Nanobody replacements against a tail fiber assembly protein

Target, a tail fiber assembly protein: MLKLNKLDKNGVFISDYITEDESRPENWTADLVGNGFYKAVYKNAVKDTSTGEWSGGEWIEEGGPSMQENQLNAEAMLKVLRDEANSATYPLSLKIMAGRKLTTSEAEKLNAWIDYTDALDAIDTSNAPDIKWPAKP

Starting nanobody, numbered sequentially along the chain: EVQLVESGGGVVQPGGSLRLSCAASGSISKIILMAWYRQAPGKQRELVALINFLRFIESADSVKGRFTISRVNAKDTVYLQMNSLRPEDTALYYCYMLRIRSSDVDEYWGQGTLVTVSS

Predicted complex (target, then binder):
């Protein structure tokens, strides 16, 4: 049982091609595509017209996640960043509510995280993937 | 000077509901958290619920599942939805806001709004 990748005439990945004999699609490669492509294209390859084999190329991404996928990924990132900010700041808030004073360093840290959160709140996730993520304090 | 103004208190029967609101008279920047406290006659003031600048919430065990704190995005307004009220919830309810300026911390307290739960 042999696994190959079926290509279209332009080198775009179509599917795996599984065979137990010598049958081959019109365009194929043994240089199997990896994970993580939306539209994988086998670029700069040499095609053997007698066999249909493409070889010596490299896999290039020519697609990308949808607008909806980009926005969902940005919203998930915001949640992660907010959770990190809470972990960094909540103990300081509890000290203040208990009547204790913050050191100068602690107050600067809390101020920086609040400014960071204001920047996060200003992010429009509909602009994903073109988002300027603020620097962490 | 910024003042906190509470509203929504009143007299209600057990099992009833009230919604408290609190607004600042001016803009408060860099709010660390907003909270509701209450003080019943003869008792110490206690935290009821808080919501921090990251929208994380903490509530007293005695009110969990019955009271919900919330805030309006980008506004200096906080709410307390009070459901399934009990006589022991009778108290003066205070709005509290905590902010930071440079290295100084400012606390703001409202004058309170009275909630009475009785038959």
């Amino acid at each position: 049982m042999l696994k190959l990748n079926k290509l279209d005439k332009n080198g775009v990945f179509i599917s795996d091609y599984i065979t137990e004999d010598e049958s081959r699609p019109e365009n194929w490669t043994a240089d199997l595509v990896g994970n993580g492509f939306y539209k994988a294209v086998y670029k700069n390859a040499v095609k053997d017209t007698s066999t249909g084999e493409w070889s010596g190329g490299e896999w290039i991404e020519e697609g990308g996640p949808s607008m909806q996928e980009n926005q969902l990924n940005a919203e998930a990132m915001l949640k992660v960043l907010r959770d990190e900010a809470n972990s960094a700041t909540y103990p300081l808030s509890l000290k203040i509510m208990a009547g204790r004073k913050l050191t100068t360093s602690e107050a600067e840290k809390l101020n920086a995280w609040i400014d960071y959160t204001d920047a996060l709140d200003a992010i429009d996730t509909s602009n994903a993937p073109d988002i300027k993520w603020p620097a962490k304090p | 000077e910024v003042q906190l103004v509470e509203s929504g208190g009143g007299v209600v029967q057990p099992g009833g509901s009230l919604r408290l609101s609190c607004a600042a008279s001016g803009s408060i920047s860099k709010i660390i958290l907003m909270a509701w406290y209450r003080q019943a006659p003869g008792k110490q003031r206690e935290l009821v619920a808080l919501i921090n600048f990251l929208r994380f919430i903490e509530s007293a065990d005695s009110v969990k599942g019955r009271f919900t704190i919330s805030r309006v995005n980008a506004k200096d307004t906080v709410y307390l939805q009070m459901n399934s009220l009990r006589p022991e919830d009778t108290a003066l309810y205070y709005c509290y806001m905590l902010r930071i300026r440079s290295s100084d911390v400012d606390e703001y307290w409202g004058q309170g709004t009275l909630v009475t739960v009785s038959s």

None of these binders was made or assayed; all structures and binding effects are predictions.

The first mutant combined I32→L in CDR1 with S102→N in CDR3. In the starting design, which served as the reference, I32 lay against target L110, and the S102 backbone hydrogen-bonded to target N111. The pair was predicted to be tolerated, without gain, and was not kept. Both contacts survived, as might be expected of an isomer swap and a backbone bond, although binder K30 and I100 lost touch with target N111.

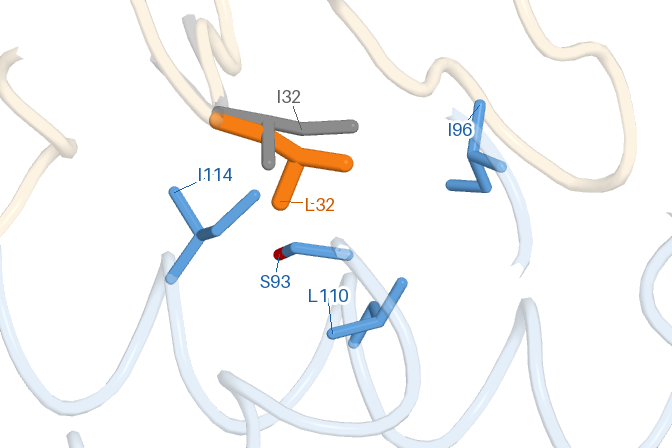
I32→L with target S93, I96, L110 and I114, showing the old side chain in gray, the new one in orange and target residues in blue. Only one of the repeated predictions is pictured each time, with dashes for its possible hydrogen bonds; only those that persist from model to model count as bonds in the text.

F56→Y added a hydroxyl to a CDR2 ring that rested on target D83 and N86. Computed binding was essentially unchanged, and the reference stayed. Tyrosine kept the packing and hydrogen-bonded to target D83, a bond that may only have repaid the cost of displacing water.

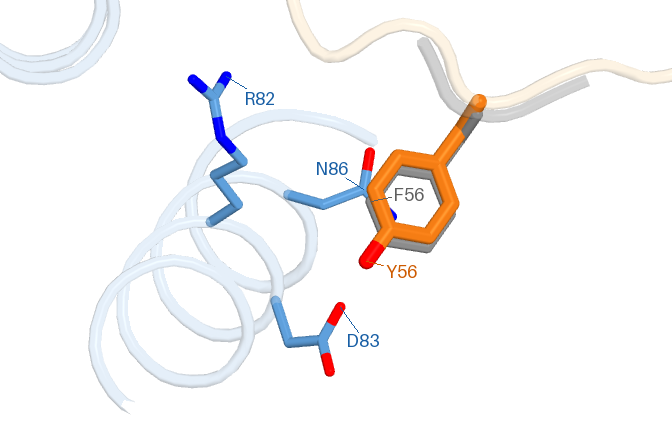
F56→Y with target R82, D83 and N86.

In CDR3, I100→F enlarged a side chain that touched target A107, L110 and N111. The replacement was predicted to be advantageous, and this mutant became the reference. The ring left target N111 but reached I96 and L102, so broader hydrophobic contact may have helped in this background. Binder I32 also gained target I114, while binder K30 left target N111 and I114 and moved its salt bridge from D115 to D118.

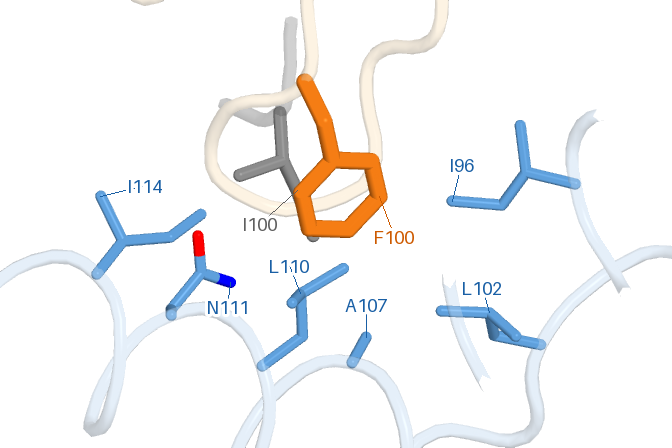
I100→F with target I96, L102, A107, L110, N111 and I114.

Next came F53→H and L54→A together in CDR2. F53 had contacted target T89, I114 and T117, and L54 had contacted target R82, A85, N86 and T117. Computed binding went up sharply, and both replacements entered the reference. Histidine preserved the ring packing and added hydrogen bonds to target T89 and T117, while alanine kept all of leucine's partners except T117. Binder K30 recovered its original contacts, and binder F100 lost target I96 and L102. A polar ring plausibly suited the threonine hydroxyls, and a smaller neighbor may have eased the fit, but their contributions could not be separated.

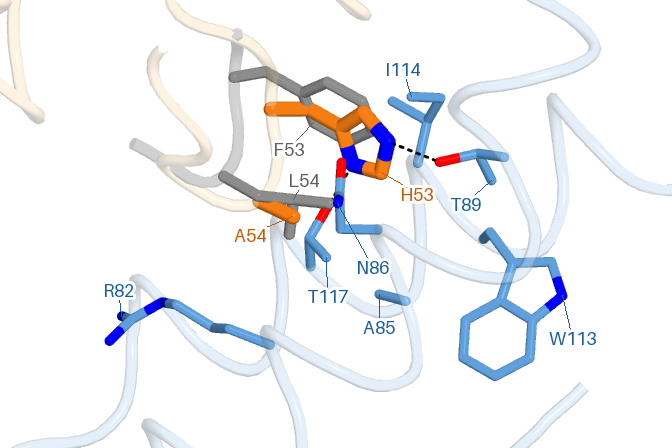
F53→H and L54→A with target R82, A85, N86, T89, W113, I114 and T117.

H53→F was then paired with R55→G. H53 held the threonine hydrogen bonds, and R55 formed a salt bridge with target D121 while lying against the like-charged target R82. This mutant was expected to be a much weaker binder and was dropped. Phenylalanine reached target L110 and W113 but could not make the hydrogen bonds, and glycine made no lasting contact. Lost polar interactions at either position, or a looser loop, could have been responsible.

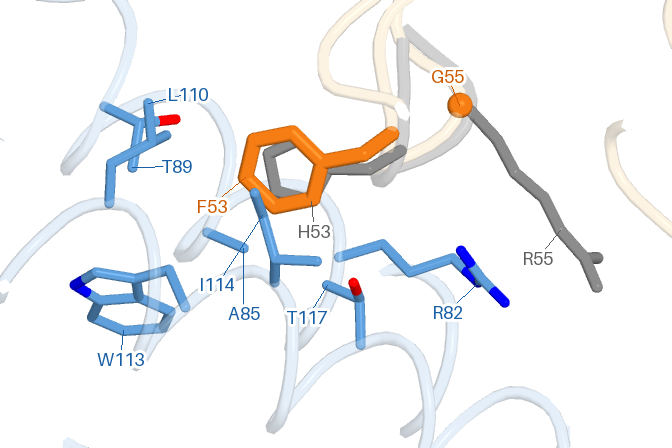
H53→F and R55→G with target R82, A85, T89, L110, W113, I114 and T117.

F56→I replaced the CDR2 ring that by now lay against target N86 and Y90. Computed binding went down, so F56 stayed. Isoleucine retained only target N86; binder L50 also lost target Y90, and binder A54 lost target A85. The shorter, branched side chain probably could not span the same surface.

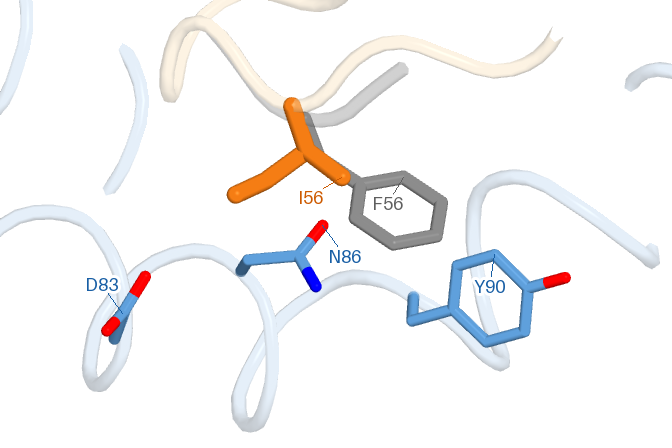
F56→I with target D83, N86 and Y90.

At the base of CDR3, Y96→A shortened a binder residue that only grazed target M97. The replacement was predicted to be severely damaging and was not adopted. Alanine had no stable target contact, and the surrounding interface shifted: binder I32 traded target L110 for I96, and binder K30 lost its bond to target N111. So slight a direct contact hardly explained the effect; the tyrosine may have supported the binding loops.

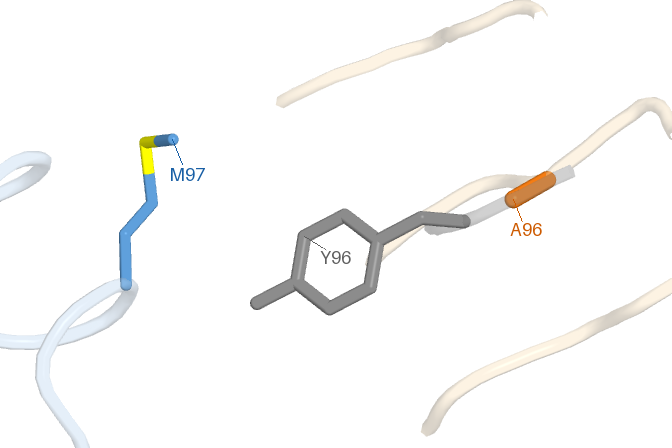
Binder Y96→A with target M97.

I32→V trimmed a CDR1 side chain seated on target L110 and I114. A weaker binder was predicted, leaving the reference as it was. Valine only brushed target S93, L110 and I114, which suggested it was too short for this hydrophobic patch. New contacts elsewhere, including a salt bridge from binder R71 to target D121, apparently did not compensate.

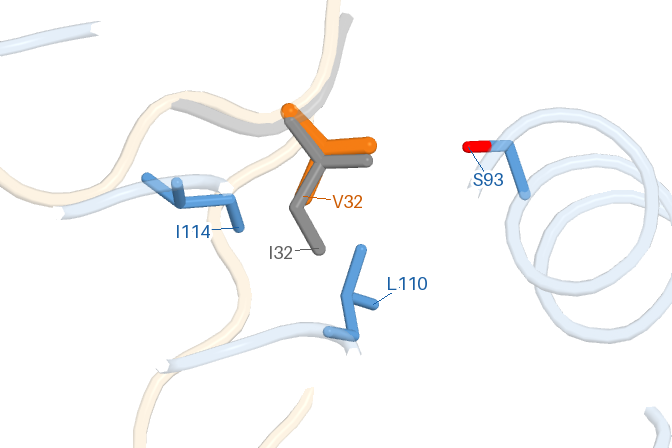
I32→V with target S93, L110 and I114.

The next mutant carried L33→I in CDR1 and L50→I in CDR2. Both leucines touched target M97, and L50 also met target Y90. The pair was predicted to be damaging and was set aside. Both isoleucines still reached target M97, and I33 added target S93, but I50 lost target Y90. Branching nearer the backbone may have disturbed the fit at either site.

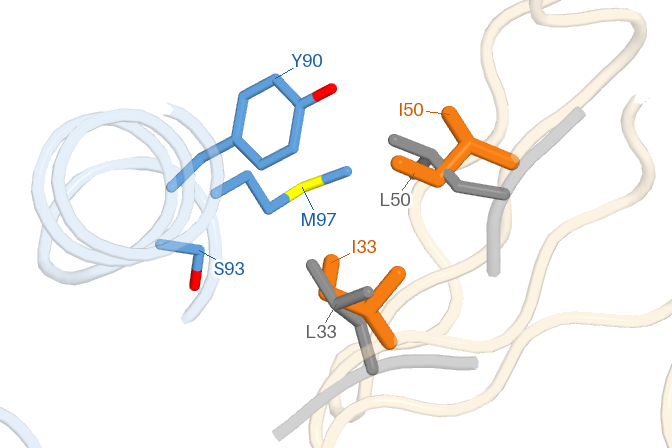
L33→I and L50→I with target Y90, S93 and M97.

F100→L revisited the CDR3 ring, which now contacted target A107 and N111. Computed binding held about level, and the reference kept F100. Leucine lay against target L110, N111 and I114, while binder K30 and I32 lost target I114. One set of hydrophobic contacts seemed to have been exchanged for a comparable one.

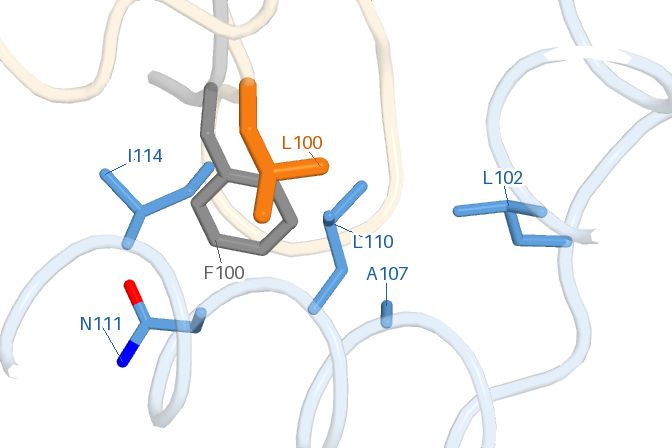
F100→L with target L102, A107, L110, N111 and I114.

I31→V in CDR1 was combined with F100→I. I31 only skimmed target I114, and F100 still met target A107 and N111. The result was expected to be a stronger binder and became the reference. V31 remained marginal at the interface, whereas I100 touched target A107, L110 and N111. The binder S102 backbone bonded to target N111 again, and framework K75 formed salt bridges with target D118 and D121. A small shift in overall seating may explain the gain, though neither replacement could be credited alone. The earlier advantage of F100 may have depended on the original neighboring loops.

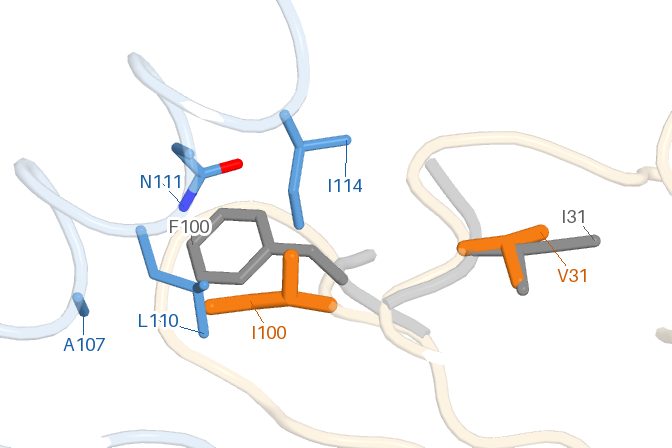
F100→I and I31→V with target A107, L110, N111 and I114.

H53→L and F56→Q changed both CDR2 rings. H53 had bonded to target T89 and T117 and touched I114, and F56 had rested on target N86 and Y90. Computed binding fell steeply, and the mutant was discarded. No reliable bound arrangement emerged, so new contacts could not be assigned. Giving up histidine's hydrogen bonds along with aromatic packing was a plausible cause.

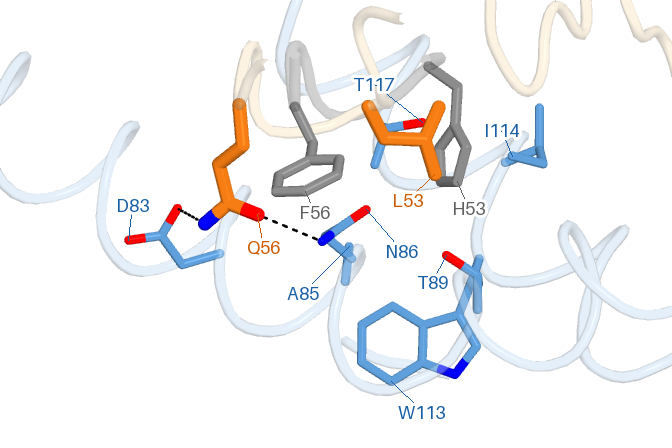
H53→L and F56→Q with target D83, A85, N86, T89, W113, I114 and T117.

V31→A further shortened the CDR1 residue that skimmed target I114. This was predicted to be damaging, and valine was retained. Alanine made no persistent contact, binder K30 lost its bond to target N111, and the salt bridges of binder K75 disappeared. Position 31 probably acted indirectly, by shaping the loop.

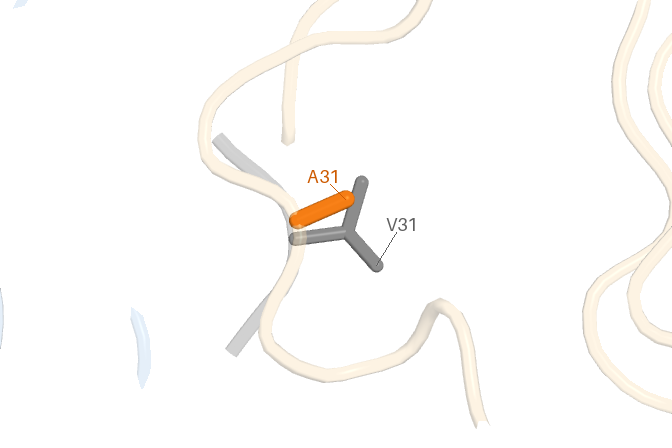
V31→A, with no target residue near enough to be drawn.

I32→S put a small polar residue where isoleucine met target L110 and I114. The prediction was a far weaker binder, so the reference stood. Serine kept only target I114, and binder I100 and S102 lost contacts with target A107 and N111, respectively. Together with the leucine and valine mutants, this suggested that position 32 needed a full-sized aliphatic side chain.

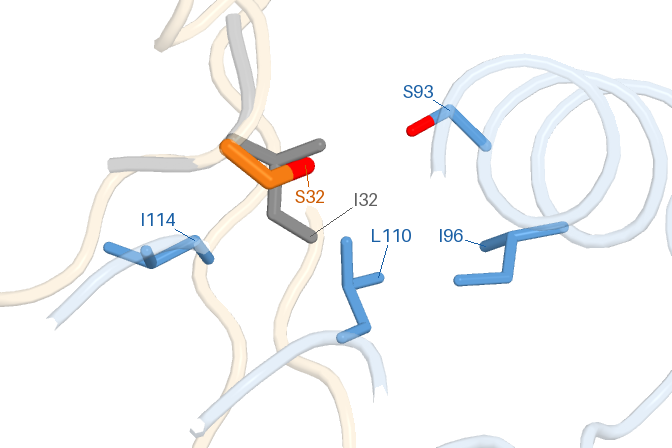
I32→S with target S93, I96, L110 and I114.

F56→V placed a small branched residue where the ring touched target N86 and Y90. Computed binding dropped, and the replacement was not kept. Like isoleucine, valine held target N86 but lost Y90, and a new hydrogen bond from binder E58 to that tyrosine apparently did not make up for the missing ring.

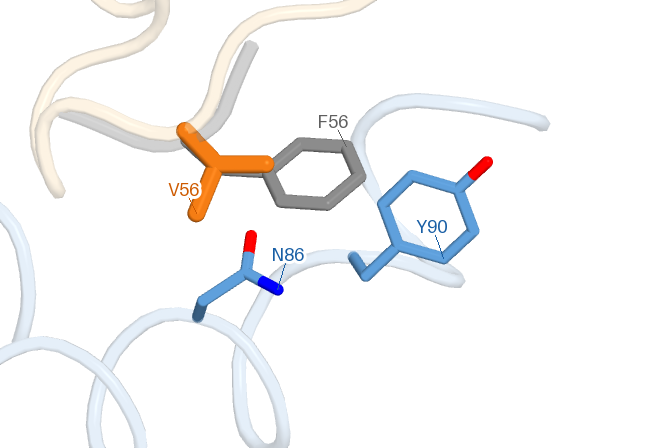
F56→V with target N86 and Y90.

The best design overall was the last reference, which differed from the start by I31→V, F53→H and L54→A, with position 100 back at isoleucine. It was predicted to be a much stronger binder than the starting nanobody, and its interface was modelled with confidence.

Final sequence: EVQLVESGGGVVQPGGSLRLSCAASGSISKVILMAWYRQAPGKQRELVALINHARFIESADSVKGRFTISRVNAKDTVYLQMNSLRPEDTALYYCYMLRIRSSDVDEYWGQGTLVTVSS

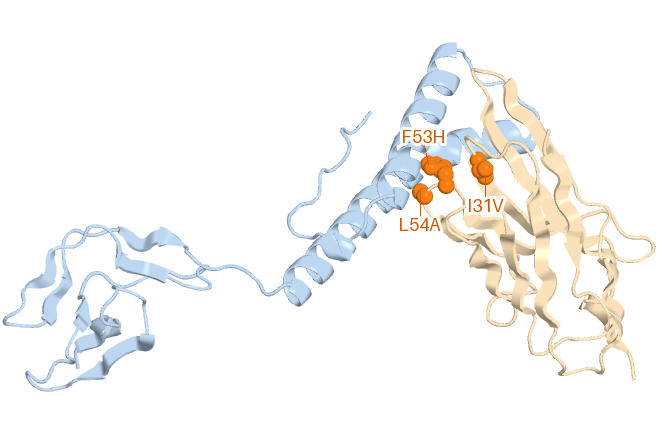
The whole final complex, with the target in pale blue, the binder in pale orange and side chains that differ from the start as orange spheres.

On this helical target surface, the predictions favored a CDR2 with a hydrogen-bonding histidine at 53, facing target T89 and T117, together with a small alanine at 54. They favored an aromatic ring at binder position 56, beside target N86 and Y90, and a large aliphatic residue at 32, against target L110 and I114. Binder position 100 accepted several bulky hydrophobic side chains, with the preference apparently depending on context. Around these positions, the best design paired binder K30, R55 and K75 with target D115, D121 and D118, bonded binder N52 to target N86, and covered target I96 and M97 with binder L98, V105 and L50.

The predictions disfavored shortening binder position 32 or making it small and polar, putting branched aliphatic residues at 56, and reducing V31 or Y96 to alanine, however little those two touched the target. They also disfavored isoleucine at both 33 and 50, and replacing H53 with a nonpolar residue while also giving up R55 or F56.